The starting design was a nanobody set against a DAGKc domain-containing protein from fabids. Every structure and binding outcome described here came from computation, not experiment.

Target sequence: MEQPENPEQPIMADRVIVNGCVTELTLTSNGKLKFTERGQRSLTVEKEVLGFATEGSKIKIRAIVEGGGGGIFCVASSGALVRKDIVVESLSEDSLSLWSQKLRQYIDSLGRPKRLFVFLNPFGGRKSASKIFVDHVKPLFEDADIQITLQETQYQLHAKEVAKSLDLTKYDGIVCVSGDGILVEVG

Starting nanobody: EVQLVESGGGLVQPGGSLRLSCAASGFTSLFFIDSWVRQAPGKGLEWVSYIFSIIGLINYADSVKGRFTISRDNSKNTLYLQMNSLRAEDTASYYCARLDFLEPGTIVWGQGTLVTVSS

Predicted structure:
Amino acid sequence: MEQPENPEQPIMADRVIVNGCVTELTLTSNGKLKFTERGQRSLTVEKEVLGFATEGSKIKIRAIVEGGGGGIFCVASSGALVRKDIVVESLSEDSLSLWSQKLRQYIDSLGRPKRLFVFLNPFGGRKSASKIFVDHVKPLFEDADIQITLQETQYQLHAKEVAKSLDLTKYDGIVCVSGDGILVEVG
Amino acid sequence: EVQLVESGGGLVQPGGSLRLSCAASGFTSLFFIDSWVRQAPGKGLEWVSYIFSIIGLINYADSVKGRFTISRDNSKNTLYLQMNSLRAEDTASYYCARLDFLEPGTIVWGQGTLVTVSS
């Protein structure tokens, strides 16, 4: 009988610098990134990684993590979620190419959306909803490599009228943002 | 497969308090919004509150503002609704819902928990 493979078997490992710390960076067969940065870290790519980019000889991994980047923050608030960059340096040219390829292949296998249509409805909530979206929400979509088409609604039923006219084959989903709630539809 | 399970509903007198919980299990990314939605008997759905944890954004319907408090325990993947100063018009089935922006077009709903506010 064949024995099952170890689901956390390393498929790549290199000695690198992660956020200024010398460490071994490991990618496992089940999509975990393991390294040391002020303690042992393990990121589940499909949960905690929004995306990545190659910037010169570095890989910049864009993540969401618990507890803040510099240490343990208020535990009574149950481990706040924070946006964090994981910068990987000291890769050879060949290793850089291979890491980028493997990370891209894994993220692409997750079937994430690439294009979203976003309705922003200031009339259903506070007028600051547009500013909150542009300043805080839009950058998260960009970090996840999601292209957004933004439409501010002009009156109560405008989003419904616009949605009826959309070519739904061009979008992976529709999101409504307002003070009354957020709604996603898939066409 | 994300699952949401509400608990904490029951019968309470006007002016009383209840705390609802919504436990999430299964896989989800950390790029999501959690919401509470209610349905009074014979009525349509009414949005109550949402929390967008990654940016610290919280909002409430005017009908519950000042009386209800939404919160999350991210380490337990649990959403809460503290309901104070309850009124008869708060009688409804309460549902939690999650929208994961990395899996669009699917809002995951719980099965609901009944809150009855009556003398």

Residues are numbered sequentially along each chain, not by an antibody scheme. In CDR1, L30 made a backbone hydrogen bond with target K47, and F31 lay against target L50, L140 and F141. In CDR2, I54 touched target I64, L81, V82 and L140. In CDR3, F101 met target F141 and V175, while L102 rested on target R112.

## Mutant 1

F31H+L99F+G105Q was predicted to impair binding severely. The smaller, more polar H31 left the target's L50, L140 and F141, only grazing L81. F99 moved from target V184 to F141, and Q105 found no steady partner. The binder shifted and lost its backbone bond to target K47, plausibly because a hydrophobic anchor had gone.

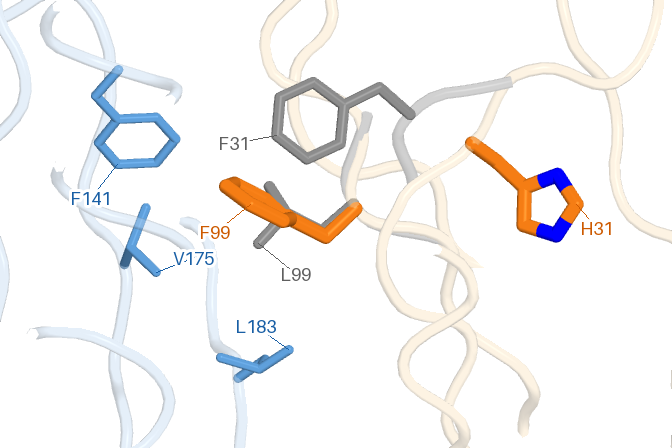
F31H and L99F near target F141, V175 and L183, with the old binder laid onto the new pose (old side chains gray, new orange, target blue). The close-ups each come from a single predicted structure, whose polar contacts are dashed; the description keeps to bonds found in a majority of the models.

## Mutant 2

L30N+P104G+I107Y scored above the start and became the running best. N30 kept the backbone bond to target K47 and added a hydrogen bond to the I64 backbone. Y107 packed against target L183 and V184, which isoleucine had only brushed, and bonded to the I182 backbone. G104 gave up most contact with target P113. The added hydrogen bonds may have outweighed that loss.

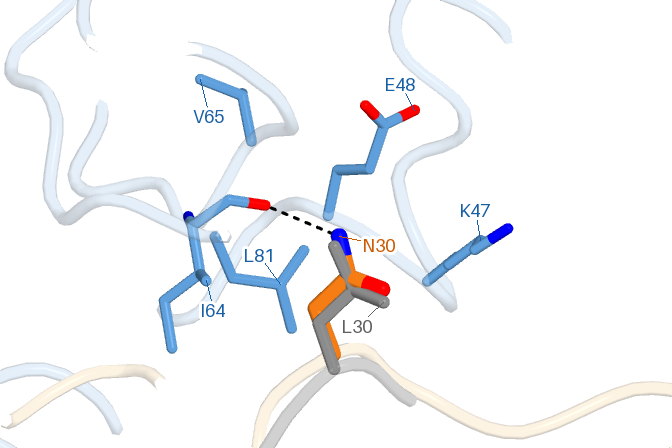
L30N among target K47, E48, I64 and L81.

## Mutant 3

With I33L+Y50R, predicted binding was weaker than for the running best. L33 lost isoleucine's contact with target I182. R50 traded packing on target G181 for contact with S178, including a hydrogen bond to its backbone, apparently too little compensation.

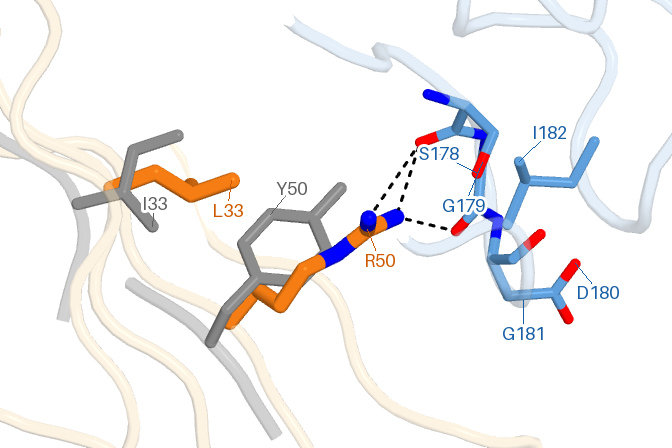
Y50R and I33L beside target S178, G181 and I182.

## Mutant 4

I54D+L57V+L102I was computed to be highly unfavorable. No reliable pose emerged, so the new contacts were unknown. I54 had sat among target I64, L81, V82, R83 and L140, a mostly greasy site where burying aspartate would probably be costly. The other swaps reshaped side chains that had touched target I132 and R112.

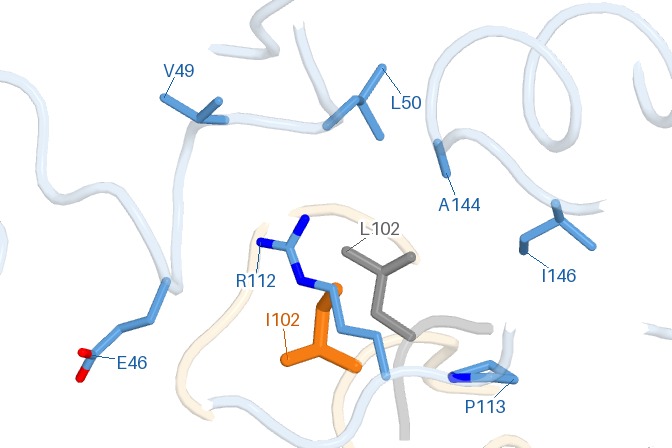
L102I near target L50, R112 and P113.

## Mutant 5

F32Y+L102T+Y107I scored far below the running best. The binder could not be placed with confidence. F32 had touched target L81, and L102 target R112. Restoring isoleucine at 107 removed the hydroxyl available to bond with the target backbone, one of several possible causes.

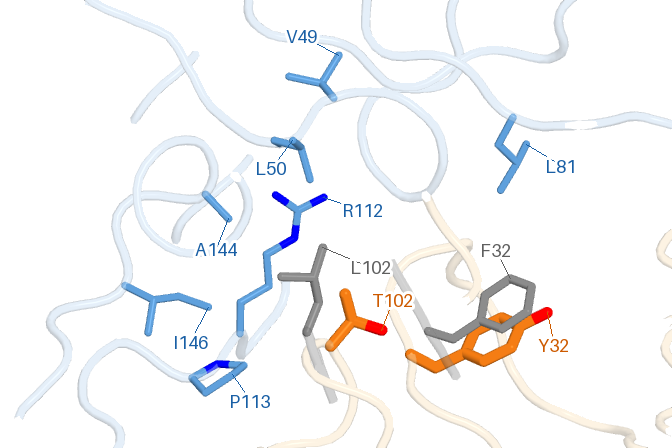
L102T and F32Y with target L81, R112 and P113.

## Mutant 6

Predicted binding fell sharply with T28N+L102G+G105L. N28 reached target E46, and L105 packed against target G173, V184 and V186. However, G102 kept only a faint touch on target R112, and CDR1 lost contacts with target K47 and I64. New packing evidently did not guarantee a better design.

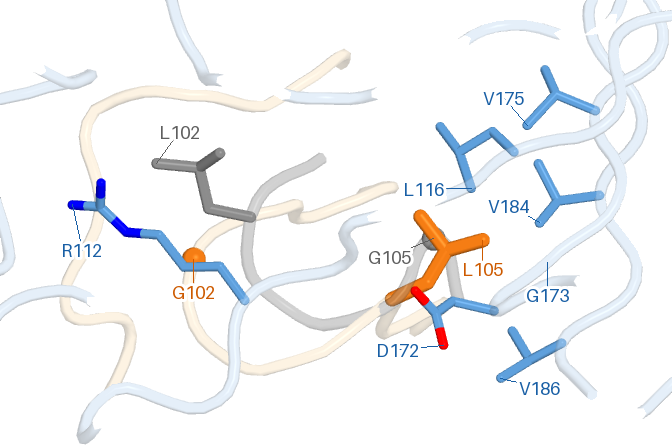
G105L and L102G near target R112, G173, V184 and V186.

## Mutant 7

N30K+I33L+F101M was predicted to impair binding greatly. Its pose was too uncertain to read. Lysine replaced the amide that had bonded to the target's I64 backbone and probably brought a positive charge near target K47. The other swaps altered the side chains that had met target I182 and F141.

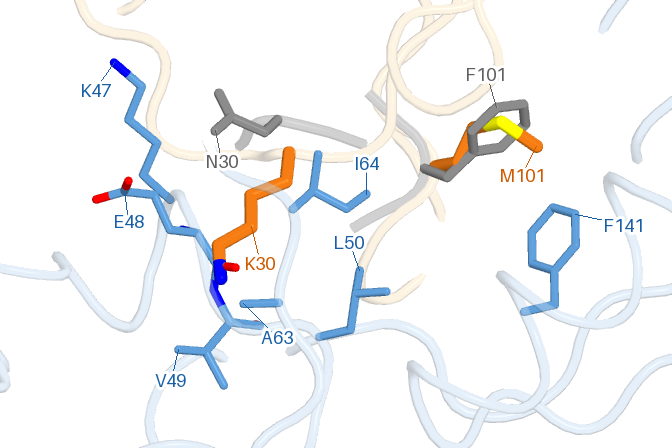
N30K and F101M near target K47, I64 and F141, with the mutant laid onto the earlier design's pose.

## Mutant 8

L99F+F101L+Y107F was computed to be unfavorable. F99 added target V175 to its V184 contact, and L101 still reached target F141. F107, lacking a hydroxyl, lost the bond to target I182 and the packing on L183. This suggested that tyrosine supplied more than bulk.

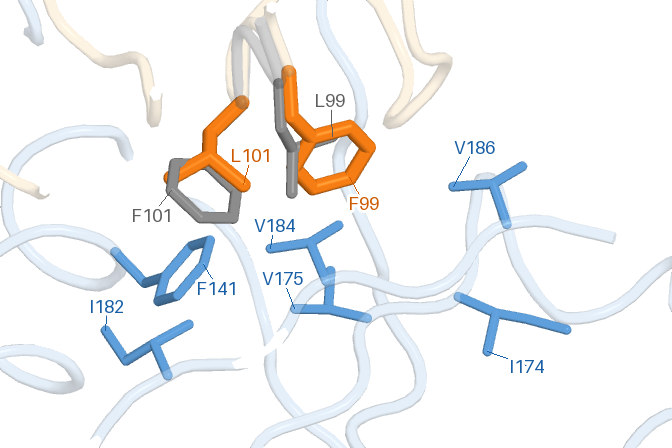
F101L and L99F near target F141, V175 and V184.

## Mutant 9

I54V+E103A was predicted to improve binding, and both swaps were carried forward. V54 touched less than isoleucine had, keeping target I64 and V82. A103 only grazed target P113, but it removed a negative charge close to target E46. Relief of that repulsion was a likely benefit. Binder Y107 also gained a hydrogen bond to the target's C176 backbone.

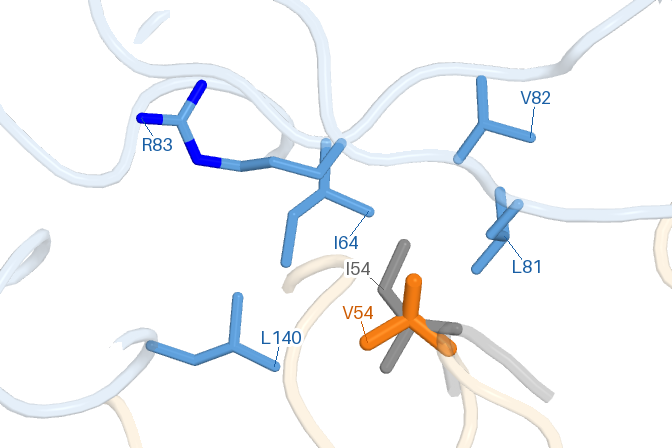
I54V among target I64, L81, V82 and L140.

## Mutant 10

F27Y+F31P+Y50L scored far below the new running best. Y27 added hydrogen bonds to the backbone of target E46 and K47, but P31 retained only target L50, losing I64, L140 and F141. Leucine at binder position 50 moved from target V177 and S178 to I182. As in mutant 1, replacing F31 came with a shifted pose.

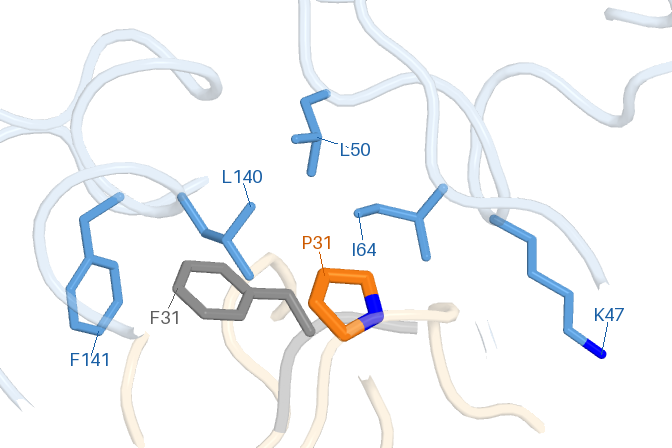
F31P with target L50, I64, L140 and F141.

## Mutant 11

Predicted binding was stronger with T28W+I33M+L99Y, which became the running best. W28 kept threonine's backbone bond to target K47, and Y99 kept leucine's contact with target V175. The longer, flexible M33 packed against target V177, which isoleucine had hardly reached. Elsewhere, L57 met target F133 and G105 formed a backbone bond with target D172, suggesting a snugger fit overall.

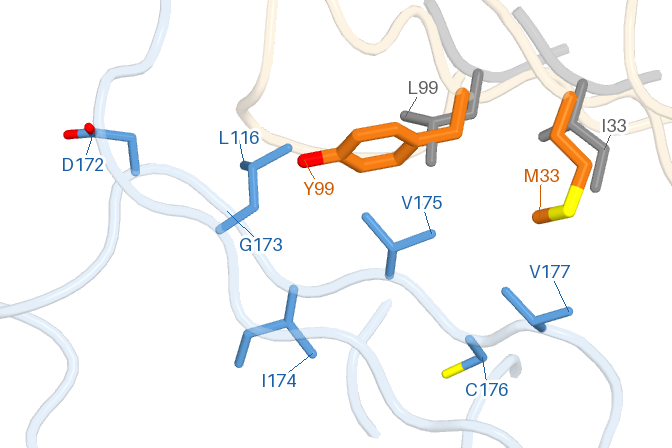
L99Y and I33M near target D172, V175 and V177.

## Mutant 12

S29L+Y99I+G104Y was predicted to impair binding. L29 moved from target K47 to E46, and I99 stayed on target V175. Y104 packed against target P113 and D172 and bonded to the G111 backbone. These local gains may have been offset in CDR2, where F52 lost target F133 and V177, and L57 also lost F133.

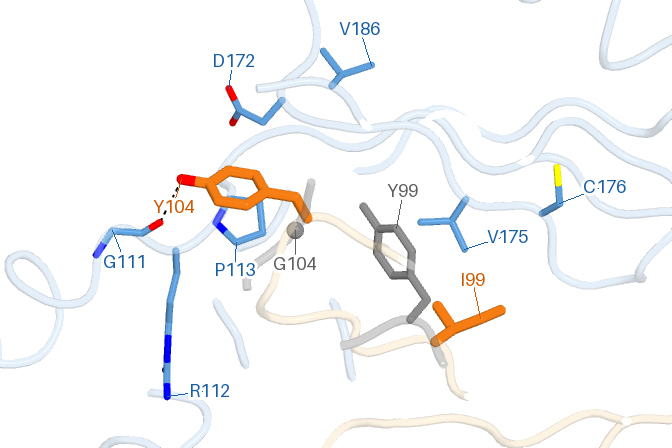
G104Y and Y99I near target G111, P113, D172 and V175.

## Mutant 13

F101K+L102H was computed to be strongly unfavorable. No dependable pose was found. F101 had packed against target F141 and V175, and L102 against target L50 and R112. Putting charged and polar groups into these largely nonpolar contacts probably cost hydration without offering good partners.

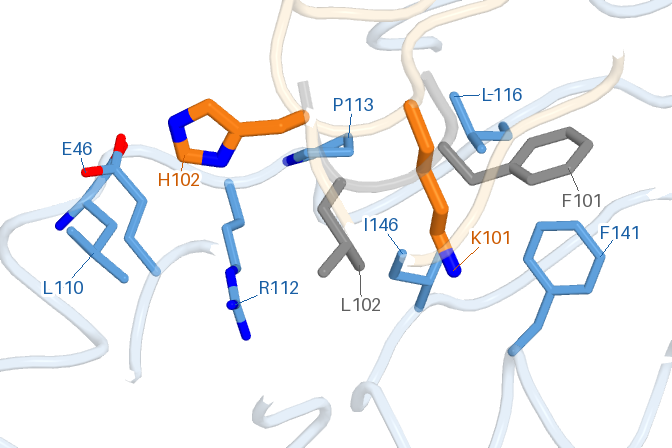
F101K and L102H near target R112 and F141, with the mutant laid onto the earlier design's pose.

## Mutant 14

For F31V+S53W+G105N, predicted binding was much weaker. V31 held only target L140 from phenylalanine's former site. W53 gained packing on target L81, but N105 lost the backbone bond to target D172. The pose moved again, consistent with position 31 needing a large nonpolar ring.

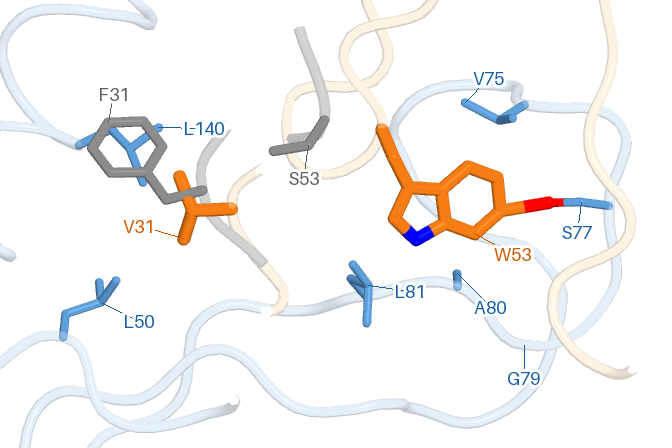
F31V and S53W near target L50, L81 and L140.

## Mutant 15

N59S+L102R+Y107S scored below the running best. S59 exchanged backbone partners, from target G124 and R126 to D180. R102 bonded to the backbone of target L50 and A144 but sat near the like charge of R112. S107 lost the bond to target C176 and the packing on L183. The binder shifted, perhaps through both repulsion and lost anchoring.

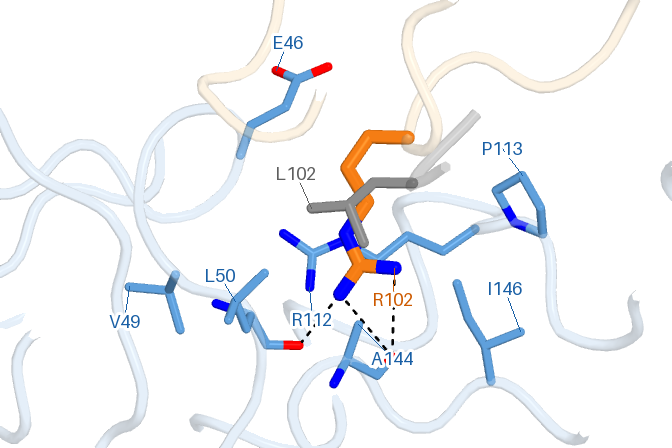
L102R beside target L50, R112 and A144.

## Mutant 16

S29G+L102F+G104T was computed to be unfavorable. G29 lost most of serine's contact with target K47, and binder Y50 lost target S178. Yet F102 kept leucine's partners, target L50 and R112, and T104 gained packing on target P113. These modest changes did not clearly explain the outcome.

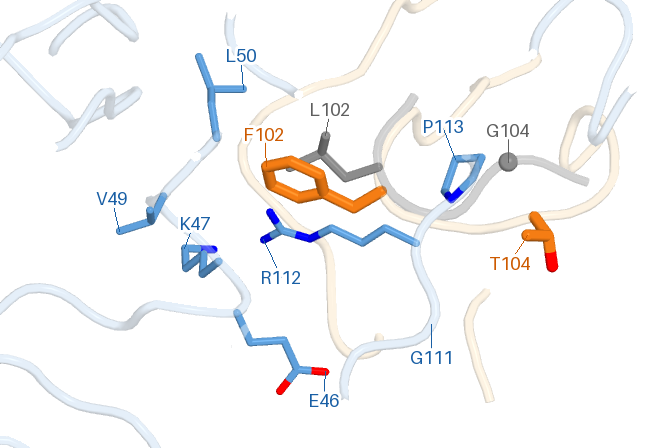
L102F and G104T near target L50, R112 and P113.

## Mutant 17

Y50L+L102P was predicted to impair binding. Leucine at binder position 50 scarcely reached target V177 and S178, which tyrosine had covered. P102 kept target R112 but lost target L50. Both shorter side chains seemed to leave their sites underfilled.

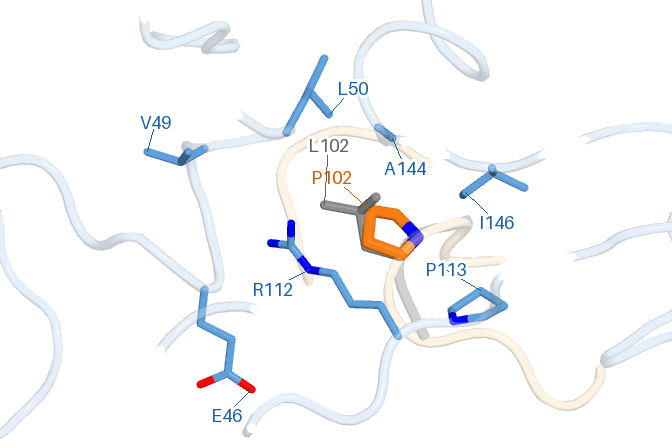
L102P near target L50 and R112.

## The final design and what the target wants

The best design was mutant 11, which scored far above the start and had a confidently modelled interface. It carried T28W+L30N+I33M+I54V+L99Y+E103A+P104G+I107Y.

Final nanobody: EVQLVESGGGLVQPGGSLRLSCAASGFWSNFFMDSWVRQAPGKGLEWVSYIFSVIGLINYADSVKGRFTISRDNSKNTLYLQMNSLRAEDTASYYCARYDFLAGGTYVWGQGTLVTVSS

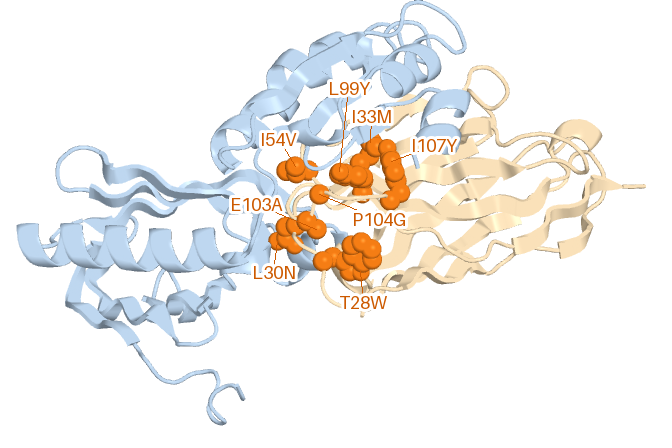
The whole final complex, target pale blue and binder pale orange, with side chains that differ from the start as orange spheres.

Because swaps always came in groups, no single one could be given the credit or blame. Taken together, the predictions favored a hydrophobic center: aromatic F31 and F101 against the target's L50, I64, L140, F141 and V175 surface, with L102 between target L50 and R112. Nearby, they favored M33, Y50 and F52 around target V177, Y99 on target V175, and a small nonpolar V54 by target I64.

Around that center, the predictions favored hydrogen bonds to the target's backbone: N30 to target K47 and I64, N59 to target G124 and R126, G105 to target D172, and Y107 to target C176. They also favored a neutral residue at binder position 103 and glycine at 104.

They disfavored shrinking F31, placing charges at binder positions 54 or 101, setting like charges beside target E46 or R112, and adding a side chain at 105. Every mutant that replaced L102 or Y107 also scored below the running best.